# Designing a minibinder for a Marispirochaeta cytidyltransferase-like protein

The target was a cytidyltransferase-like domain-containing protein from Marispirochaeta, possibly just one domain of it.

Target sequence: MNRRVLVFGTFDLLHQGHRYFLTQARQFGDSLIAVVARDDFVQQRKGRPPIDPMEKRMEILRDSNLADEVYPADREIGSYHILKKTGPDVICLGYDQRELKSNLEEWLEIHHKPLEIHVLEPYNEHIYKTTLLRSQKNN

Starting binder: SLNLSDEEQIEVASEMLSDEMGIPKEEAARILAEESRKRGLSPIEVMAEIMGMDLPEFLRGFDAFRRRLQ

Modelled complex:
């Protein structure tokens, strides 16, 4: 059967950390759905807007082929209408998405909708340091 | 090409690296400065390699980020 994996993220300036996260999430199923944060949500959380507007971030992510489906996040934070719209079997969360994890688990419990959740290992900053050290060997 | 000194490039790029990947800003600055000198690349070029981004795309994001710091 086709297992549908869903992830949430901002995906601003798509980089190695995002690619690592999406590649890890894909291992949990047959297709990957990415839900892209809205600009005002990012502004509220970080105190500044993303570099690219949501539509651009979605376009870049679609062109990357790292996800099979790309959706904007719900306008109403915490409504989780996107889960009914997309019907995922598994949700993968980043290690840094602690508030989202708590909110999602509470919502699922209240609505009696058990859903498989996995927290993925963080992008290993040691990999960046190893890459930089490898460059030093090319002296 | 930017009209920024290497020092000015490091200031912005270290903030970006800290903001996006959680590396302490001072450590990010040290790494960018050292790698720039060793490789003969600008701090921006080093940062693009760390981020795994095409340089033109990184420059667009760098300029946008820099303007928002002001």
């Amino acid at each position: 059967m086709n297992r549908r994996v869903l992830v949430f993220g901002t995906f601003d300036l798509l980089h190695q950390g995002h690619r690592y996260f999406l590649t890890q999430a894909r291992q949990f199923g047959d297709s990957l759905i990415a839900v892209v944060a809205r600009d005002d949500f990012v502004q509220q959380r970080k105190g500044r807007p993303p570099i690219d507007p949501m539509e651009k971030r979605m376009e870049i992510l679609r062109d990357s082929n790292l996800a099979d489906e790309v959706y904007p996040a719900d306008r109403e934070i915490g409504s989780y209408h996107i889960l009914k719209k997309t019907g995922p079997d598994v949700i993968c969360l980043g290690y840094d998405q602690r508030e989202l994890k708590s909110n999602l688990e509470e919502w699922l419990e209240i609505h009696h909708k058990p859903l498989e959740i996995h927290v993925l290992e963080p992008y290993n900053e040691h990999i960046y340091k190893t890459t930089l050290l490898r460059s030093q060997k090319n002296n | 090409s930017l009209n920024l000194s290497d020092e000015e490039q490091i200031e912005v790029a270290s903030e970006m690296l800290s903001d996006e990947m959680g590396i302490p800003k001072e450590e990010a600055a040290r790494i960018l400065a050292e790698e720039s000198r060793k490789r003969g690349l600008s701090p921006i070029e080093v940062m693009a390699e760390i981020m795994g981004m095409d340089l033109p795309e990184f420059l667009r994001g760098f300029d946008a980020f820099r303007r928002r710091l002001q």

All the structures and binding outcomes here were computed, and none was measured.

## Helix 4 and the target's R48–D52 loop

The first design combined A64R, F65I and R68E, and its predicted affinity was severely compromised relative to the starting binder, which served as the baseline. All three original residues had rested against the target's I51, and R68 had also hydrogen-bonded to the target backbone from P49 to I51. Glutamate cannot donate such bonds, but with three mutations and no reliable bound structure, the cause stayed uncertain.

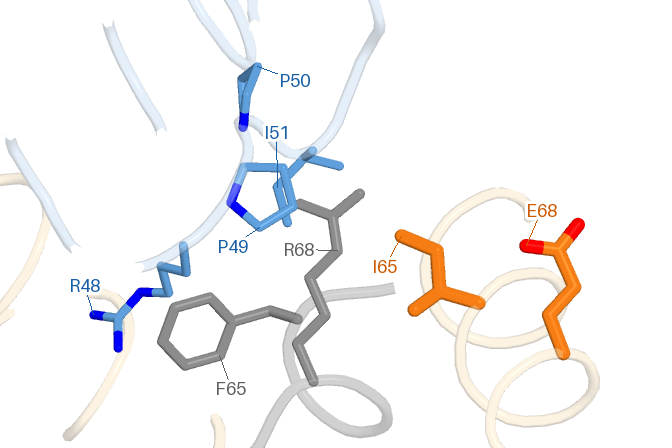
F65I and R68E near target R48–I51, with the variant overlaid on the earlier pose; old side chains are gray, new ones orange and target residues blue. Throughout, dashed lines are the polar contacts of just the one model drawn; a bond that most other predictions lack is treated as absent in the text.

## Around the target's H15 and Y128

All told, the M21G variant was predicted to bind more weakly than the baseline. M21, in helix 1, had lain against the target's H15 and Y128, whereas glycine made no lasting contact. Binder E35 and G52 also lost their contacts with the target. Removing the methionine probably cost useful packing, and glycine may have loosened the helix too.

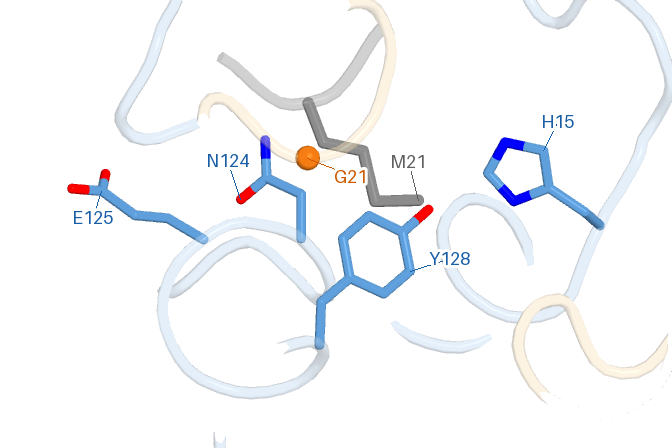
M21G with target H15, N124, E125 and Y128.

The modelled effect of M51Q with G61Y was strongly negative. M51, in helix 3, had packed against target H15 and formed a backbone hydrogen bond with Q16, while G61, in helix 4, only grazed target L13 and I51. The variant had no dependable docking position. A more polar residue at 51 or crowding at 61 could explain that.

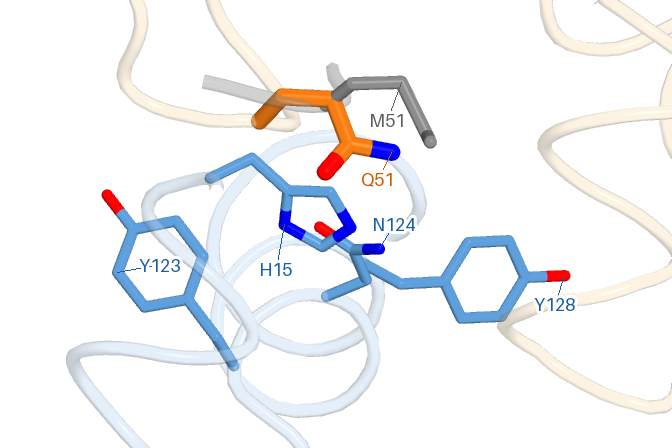
M51Q with target H15, Y123, N124 and Y128.

Predicted affinity for I31V was essentially unaltered. This helix 2 residue traded contact with the target's L132 for contact with Y128. Valine is one carbon smaller but still hydrophobic, which apparently sufficed. The baseline kept its isoleucine.

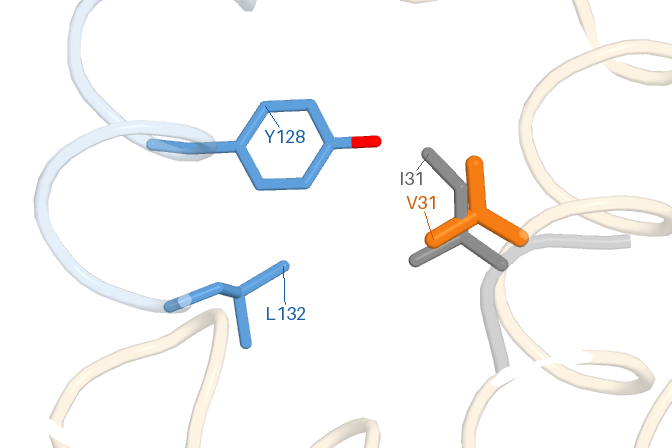
I31V with target Y128 and L132.

Taken together, E20R and R68V gave a design expected to bind far more weakly, with no convincing bound arrangement. Binder E20 had both touched and hydrogen-bonded to target H15. Arginine reversed its charge near the target's K46, while valine at 68 could not replace the hydrogen bonds to the P49–I51 backbone. Either might have done the damage.

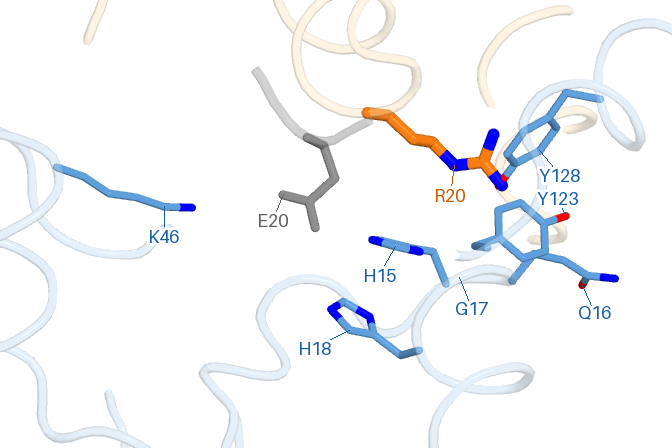
E20R near target H15, H18 and K46, with the variant overlaid on the earlier pose.

The combined effect of E20D, I50V and F65Y on predicted binding was negative. The shorter D20 kept the hydrogen bond to target H15 but stopped packing against it. V50, in helix 3, held on to target L132 but lost both the packing and the backbone hydrogen bond with Y128, and binder E35 came away from L132. Y65 added target R48 to its I51 contact, so the two shortened side chains looked the likelier culprits.

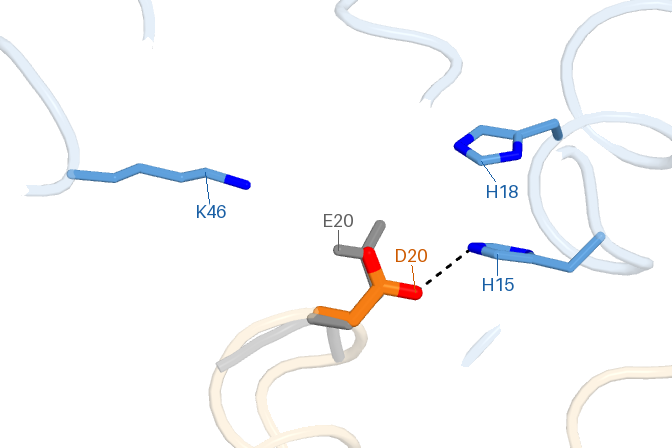
E20D with target H15, H18 and K46.

## The target's L13 and I51 and their neighbors

For G61S alone, computed affinity was badly compromised. Glycine had only brushed the target's L13 and I51, yet serine left no trustworthy model of the complex. As with the earlier tyrosine, the likely problem was space: helix 4 may sit too close to the target here for even a small side chain.

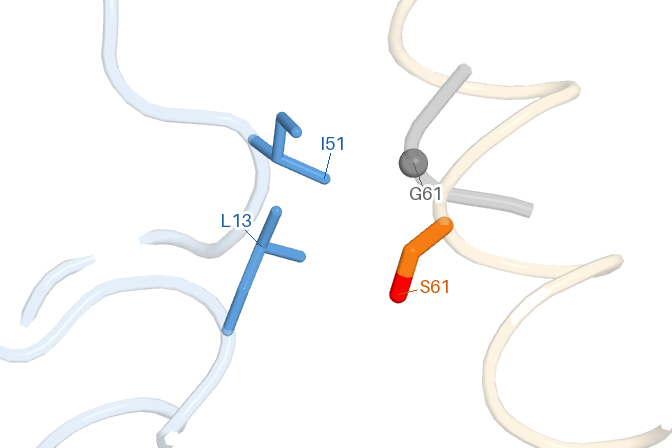
G61S with target L13 and I51.

Overall, the R68H variant was predicted to bind about as well as the baseline, and it was not kept. Histidine gave up arginine's contacts with target P49–I51 and leaned on R48. Elsewhere, binder D19 gained a salt bridge to target K46, I31 reached Y128, and E35 moved from L132 to T131. Arginine's hydrogen bonds were apparently replaceable.

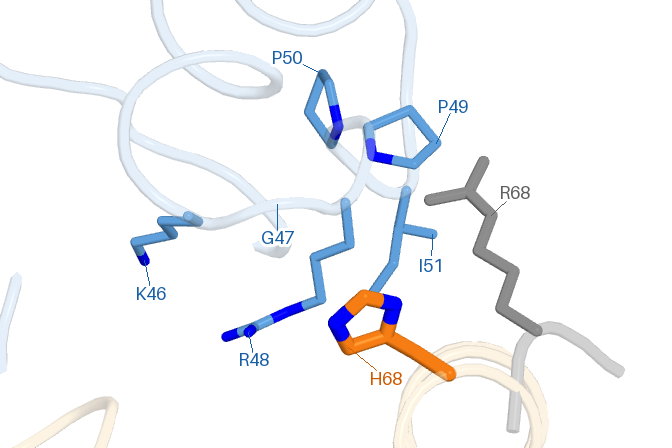
R68H with the target stretch from K46 to I51.

E34Y, M53E and G61I together had a strongly negative effect on modelled binding, and no reliable pose emerged. E34, in helix 2, had made no regular target contact, but the loop residue M53 had packed against target L13 and H15. Putting a charge on that patch was plausibly costly, although the G61S result suggested that filling position 61 could have been enough.

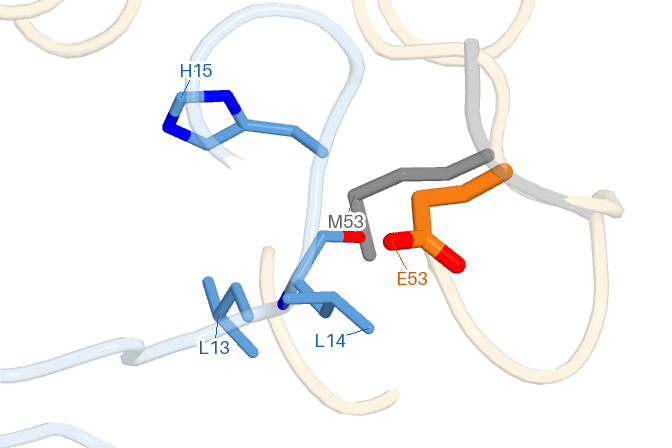
M53E near target L13, L14 and H15, with the variant overlaid on the earlier pose.

With S18D and E20Y, predicted affinity improved. Where binder E20 had reached only target H15, Y20 packed against D12, L13 and H15, hydrogen-bonded to D12 and made a backbone hydrogen bond with H15. Binder I31 also picked up target Y128, though E27 came close to the like-charged E125 on the target. Position 18 had no persistent contact before or after, so tyrosine's broad ring and hydroxyl were the likelier source of the gain. Both mutations entered the baseline.

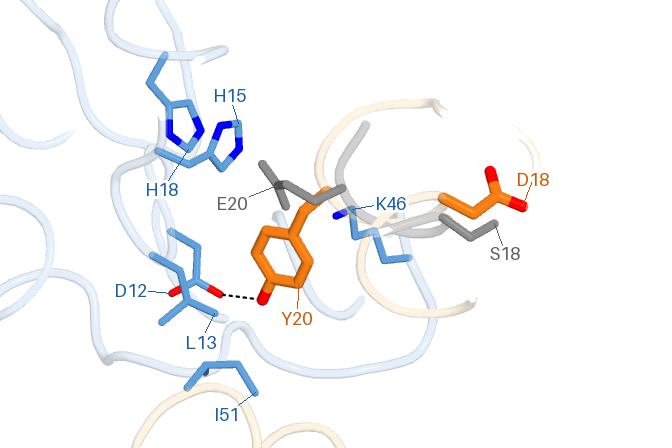
E20Y and S18D with target D12, L13, H15, H18, K46 and I51.

## Helices 2 and 4

All told, the design carrying E35R and F65A was predicted to bind far more weakly than this new baseline. R35 lost the glutamate's contact with target L132, and the binder shifted: position 65, which had been lightly touching target I51, now skimmed Y128 and L132. Binder Y20 stopped packing against target H15, and R39 lost its hydrogen bond to the L132 backbone. Either the charge reversal or the missing ring could have unseated the binder.

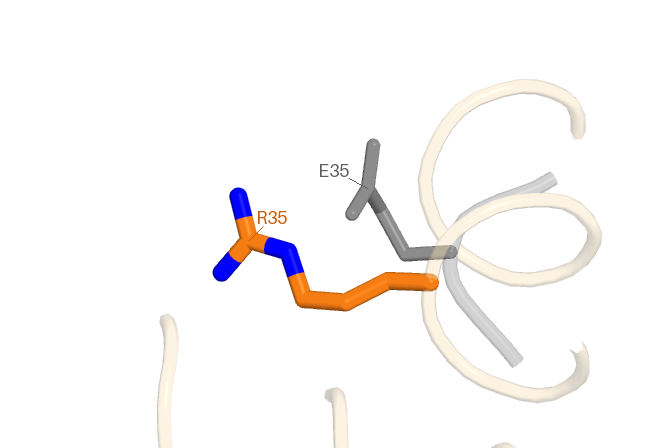
E35R, with the old binder overlaid on the new pose and no target residue close enough to be drawn.

The computed effect of E35M, R39M and R60K was also strongly negative, leaving no credible bound structure. In helix 2, E35 had touched target L132 and R39 had hydrogen-bonded to its backbone, a role methionine cannot fill. In helix 4, R60 had formed a salt bridge with target D52. The design had thus altered contacts on two helices at once, and their shares could not be separated.

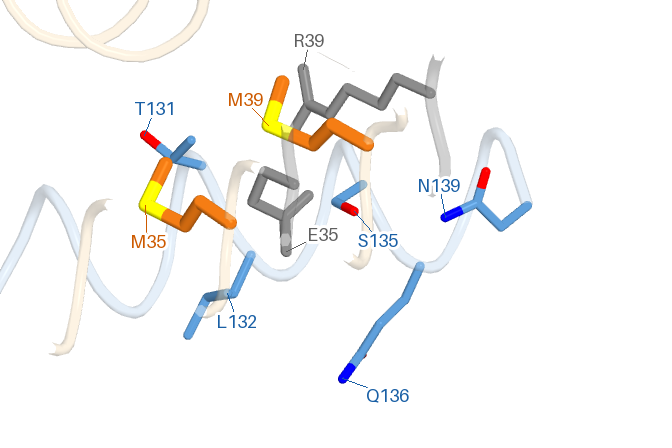
R39M and E35M with target T131, L132, S135, Q136 and N139.

Predicted affinity for R60K by itself was compromised, though less severely. Arginine had paired with the target's D52 despite the positive K56 nearby. Lysine kept the charge but made no stable contact, and binder M21 lost its packing against target H15. The salt bridge seemed to need arginine's reach and forked tip.

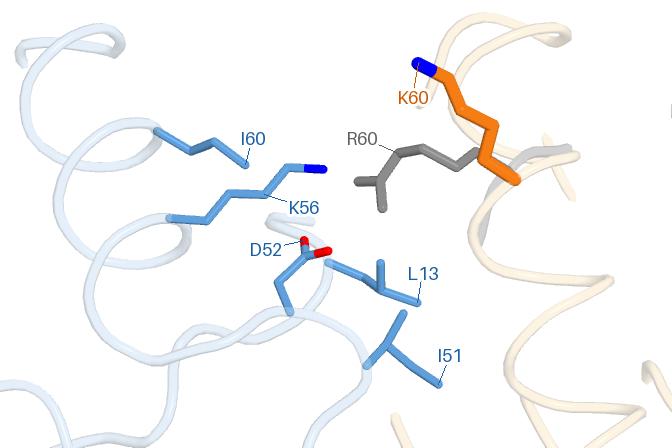
R60K with target L13, I51, D52 and K56.

On balance, the R68Q variant was predicted to bind more strongly, and it became the baseline. Arginine had packed against target P49 and I51 and hydrogen-bonded to the backbone of P49 and P50. Glutamine kept the P49 bond and packed against target R48, while binder E57 drew near the like-charged target D52. Like the earlier histidine, glutamine removed a positive charge from beside R48, but it also preserved a backbone bond, which may explain why it did better.

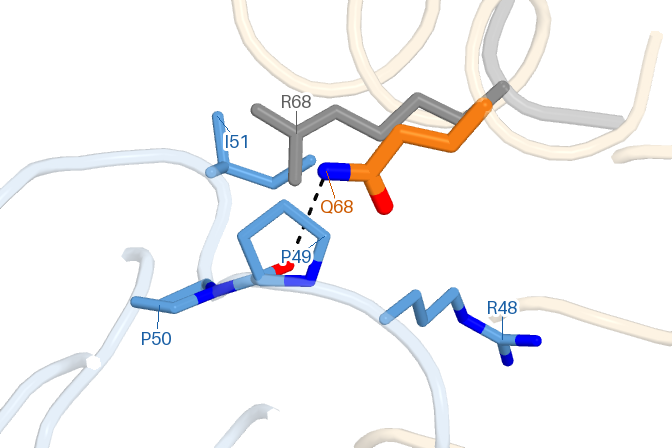
R68Q with target R48, P49, P50 and I51.

The effect of S14A, E27I and F65Y on predicted binding was positive, and all three were carried forward. Position 14, in helix 1, had no regular target contact either way. In helix 2, I27 packed against target Y128, which glutamate had hardly reached. Y65 kept phenylalanine's contact with target R48, added a hydrogen bond to it and packed against I51.

Elsewhere, binder I23 met target N124, I31 met T131, E35 formed a salt bridge with R134, and E57 moved clear of D52. No single mutation could be credited, especially as F65Y had already appeared in a design that fared worse.

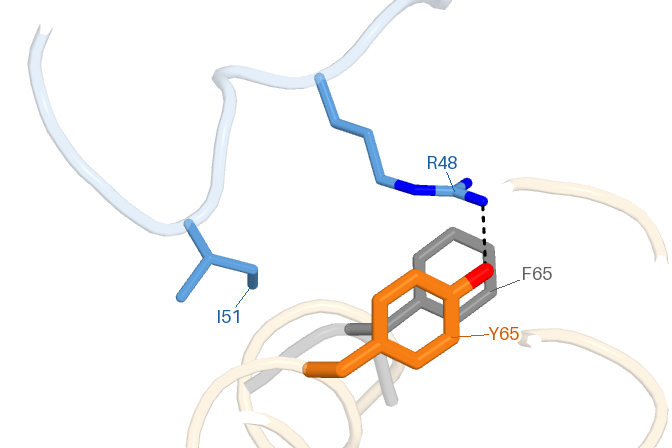
F65Y with target R48 and I51.

For E35K with R60E, modelled affinity was compromised against the updated baseline. The two charge reversals removed the salt bridges to target R134 and D52, respectively, and neither new side chain found a steady partner. Binder M21 also lost contact with target I127. Each replacement now carried the same charge as the former partner, which probably discouraged contact.

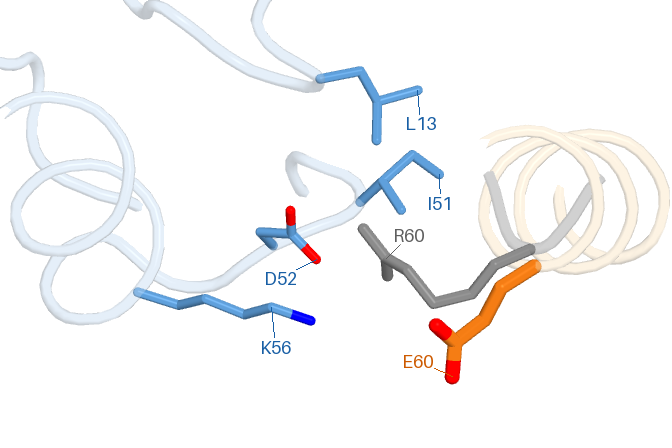
R60E with target L13, I51, D52 and K56.

## Position 68 and the target's D12–R19 stretch

All told, Y20R, P24I and Q68Y gave a design predicted to bind much more weakly, with no dependable pose. The mutations removed the ring that had covered target D12, L13 and H15, replaced a loop proline that grazed target Y128, and took away the glutamine bonded to the target's P49 backbone. Arginine at 20 had now appeared in two poorly scoring designs, though never alone.

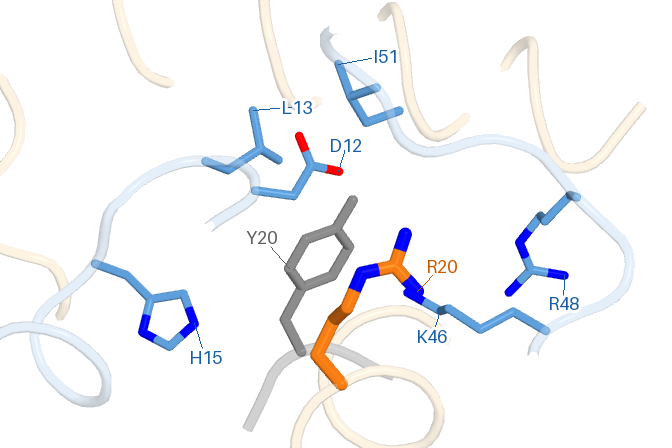
Y20R near target D12, L13, H15, K46 and R48, with the variant overlaid on the earlier pose.

The expected effect of G52H with Q68W was strongly negative. In the binder's loop, H52 packed against target Q16 and made a backbone hydrogen bond to R19, both of which glycine had only skirted. W68 still touched target R48 but lost the bond to P49. Meanwhile, binder Y20 left target H15 for R48, and Y65 lost its hydrogen bond to R48. The added bulk seemed to gain local contacts at the expense of more valuable ones.

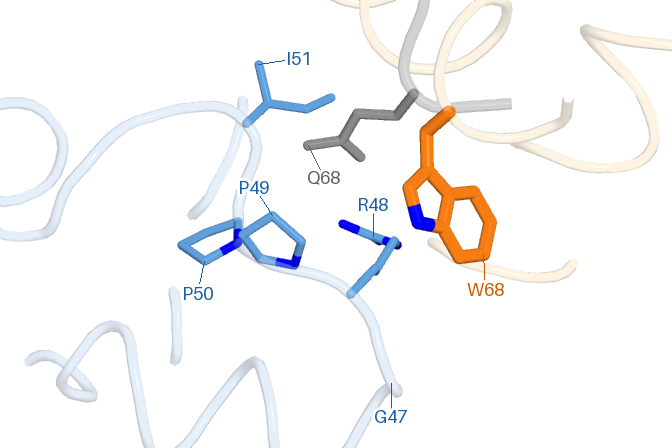
Q68W with the target stretch from G47 to I51.

## The whole interface

The best design carried S14A, S18D, E20Y, E27I, F65Y and R68Q. It had a confidently modelled interface and was predicted to bind far better than the starting binder.

Final binder: SLNLSDEEQIEVAAEMLDDYMGIPKEIAARILAEESRKRGLSPIEVMAEIMGMDLPEFLRGFDAYRRQLQ

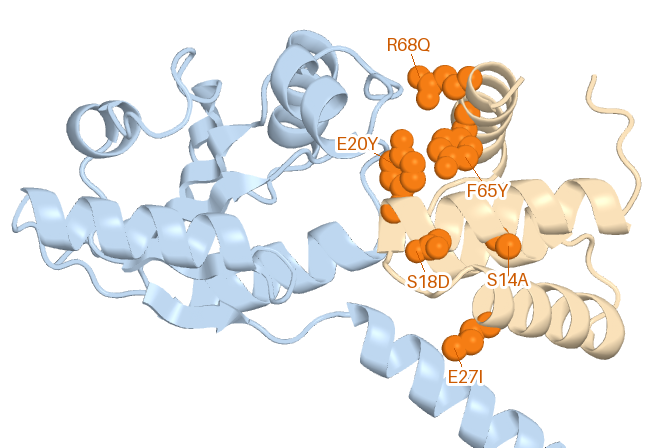
The final complex, with the target in pale blue, the binder in pale orange and the side chains that differ from the start as orange spheres.

Around the target's D12, L13 and H15, the predictions favored close packing with well-placed hydrogen bonds. That meant tyrosine at binder position 20 and methionines at 21, 51 and 53, with the backbone of 51 bonded to target Q16. Along the target helix bearing I127, Y128 and T131, they favored hydrophobic side chains: isoleucines at binder positions 23, 27, 31 and 50, with valine tolerated at 31.

At the target's R48–I51 loop, the favored design offered alanine at 64, tyrosine at 65 and a neutral hydrogen-bond donor, glutamine, at 68. Salt bridges completed the interface, joining binder D19 to target K46 and R48, binder E35 to target R134, and binder R60 to target D52.

The clearest warnings came from single mutations: the predictions favored keeping glycine at 61, methionine over glycine at 21, and arginine over lysine at 60. Less certainly, because these mutations came in groups, they argued against arginine at 20, positive charge at 35, negative charge at 53 or 60, polar substitution at 51, and bulky rings at 52 or 68.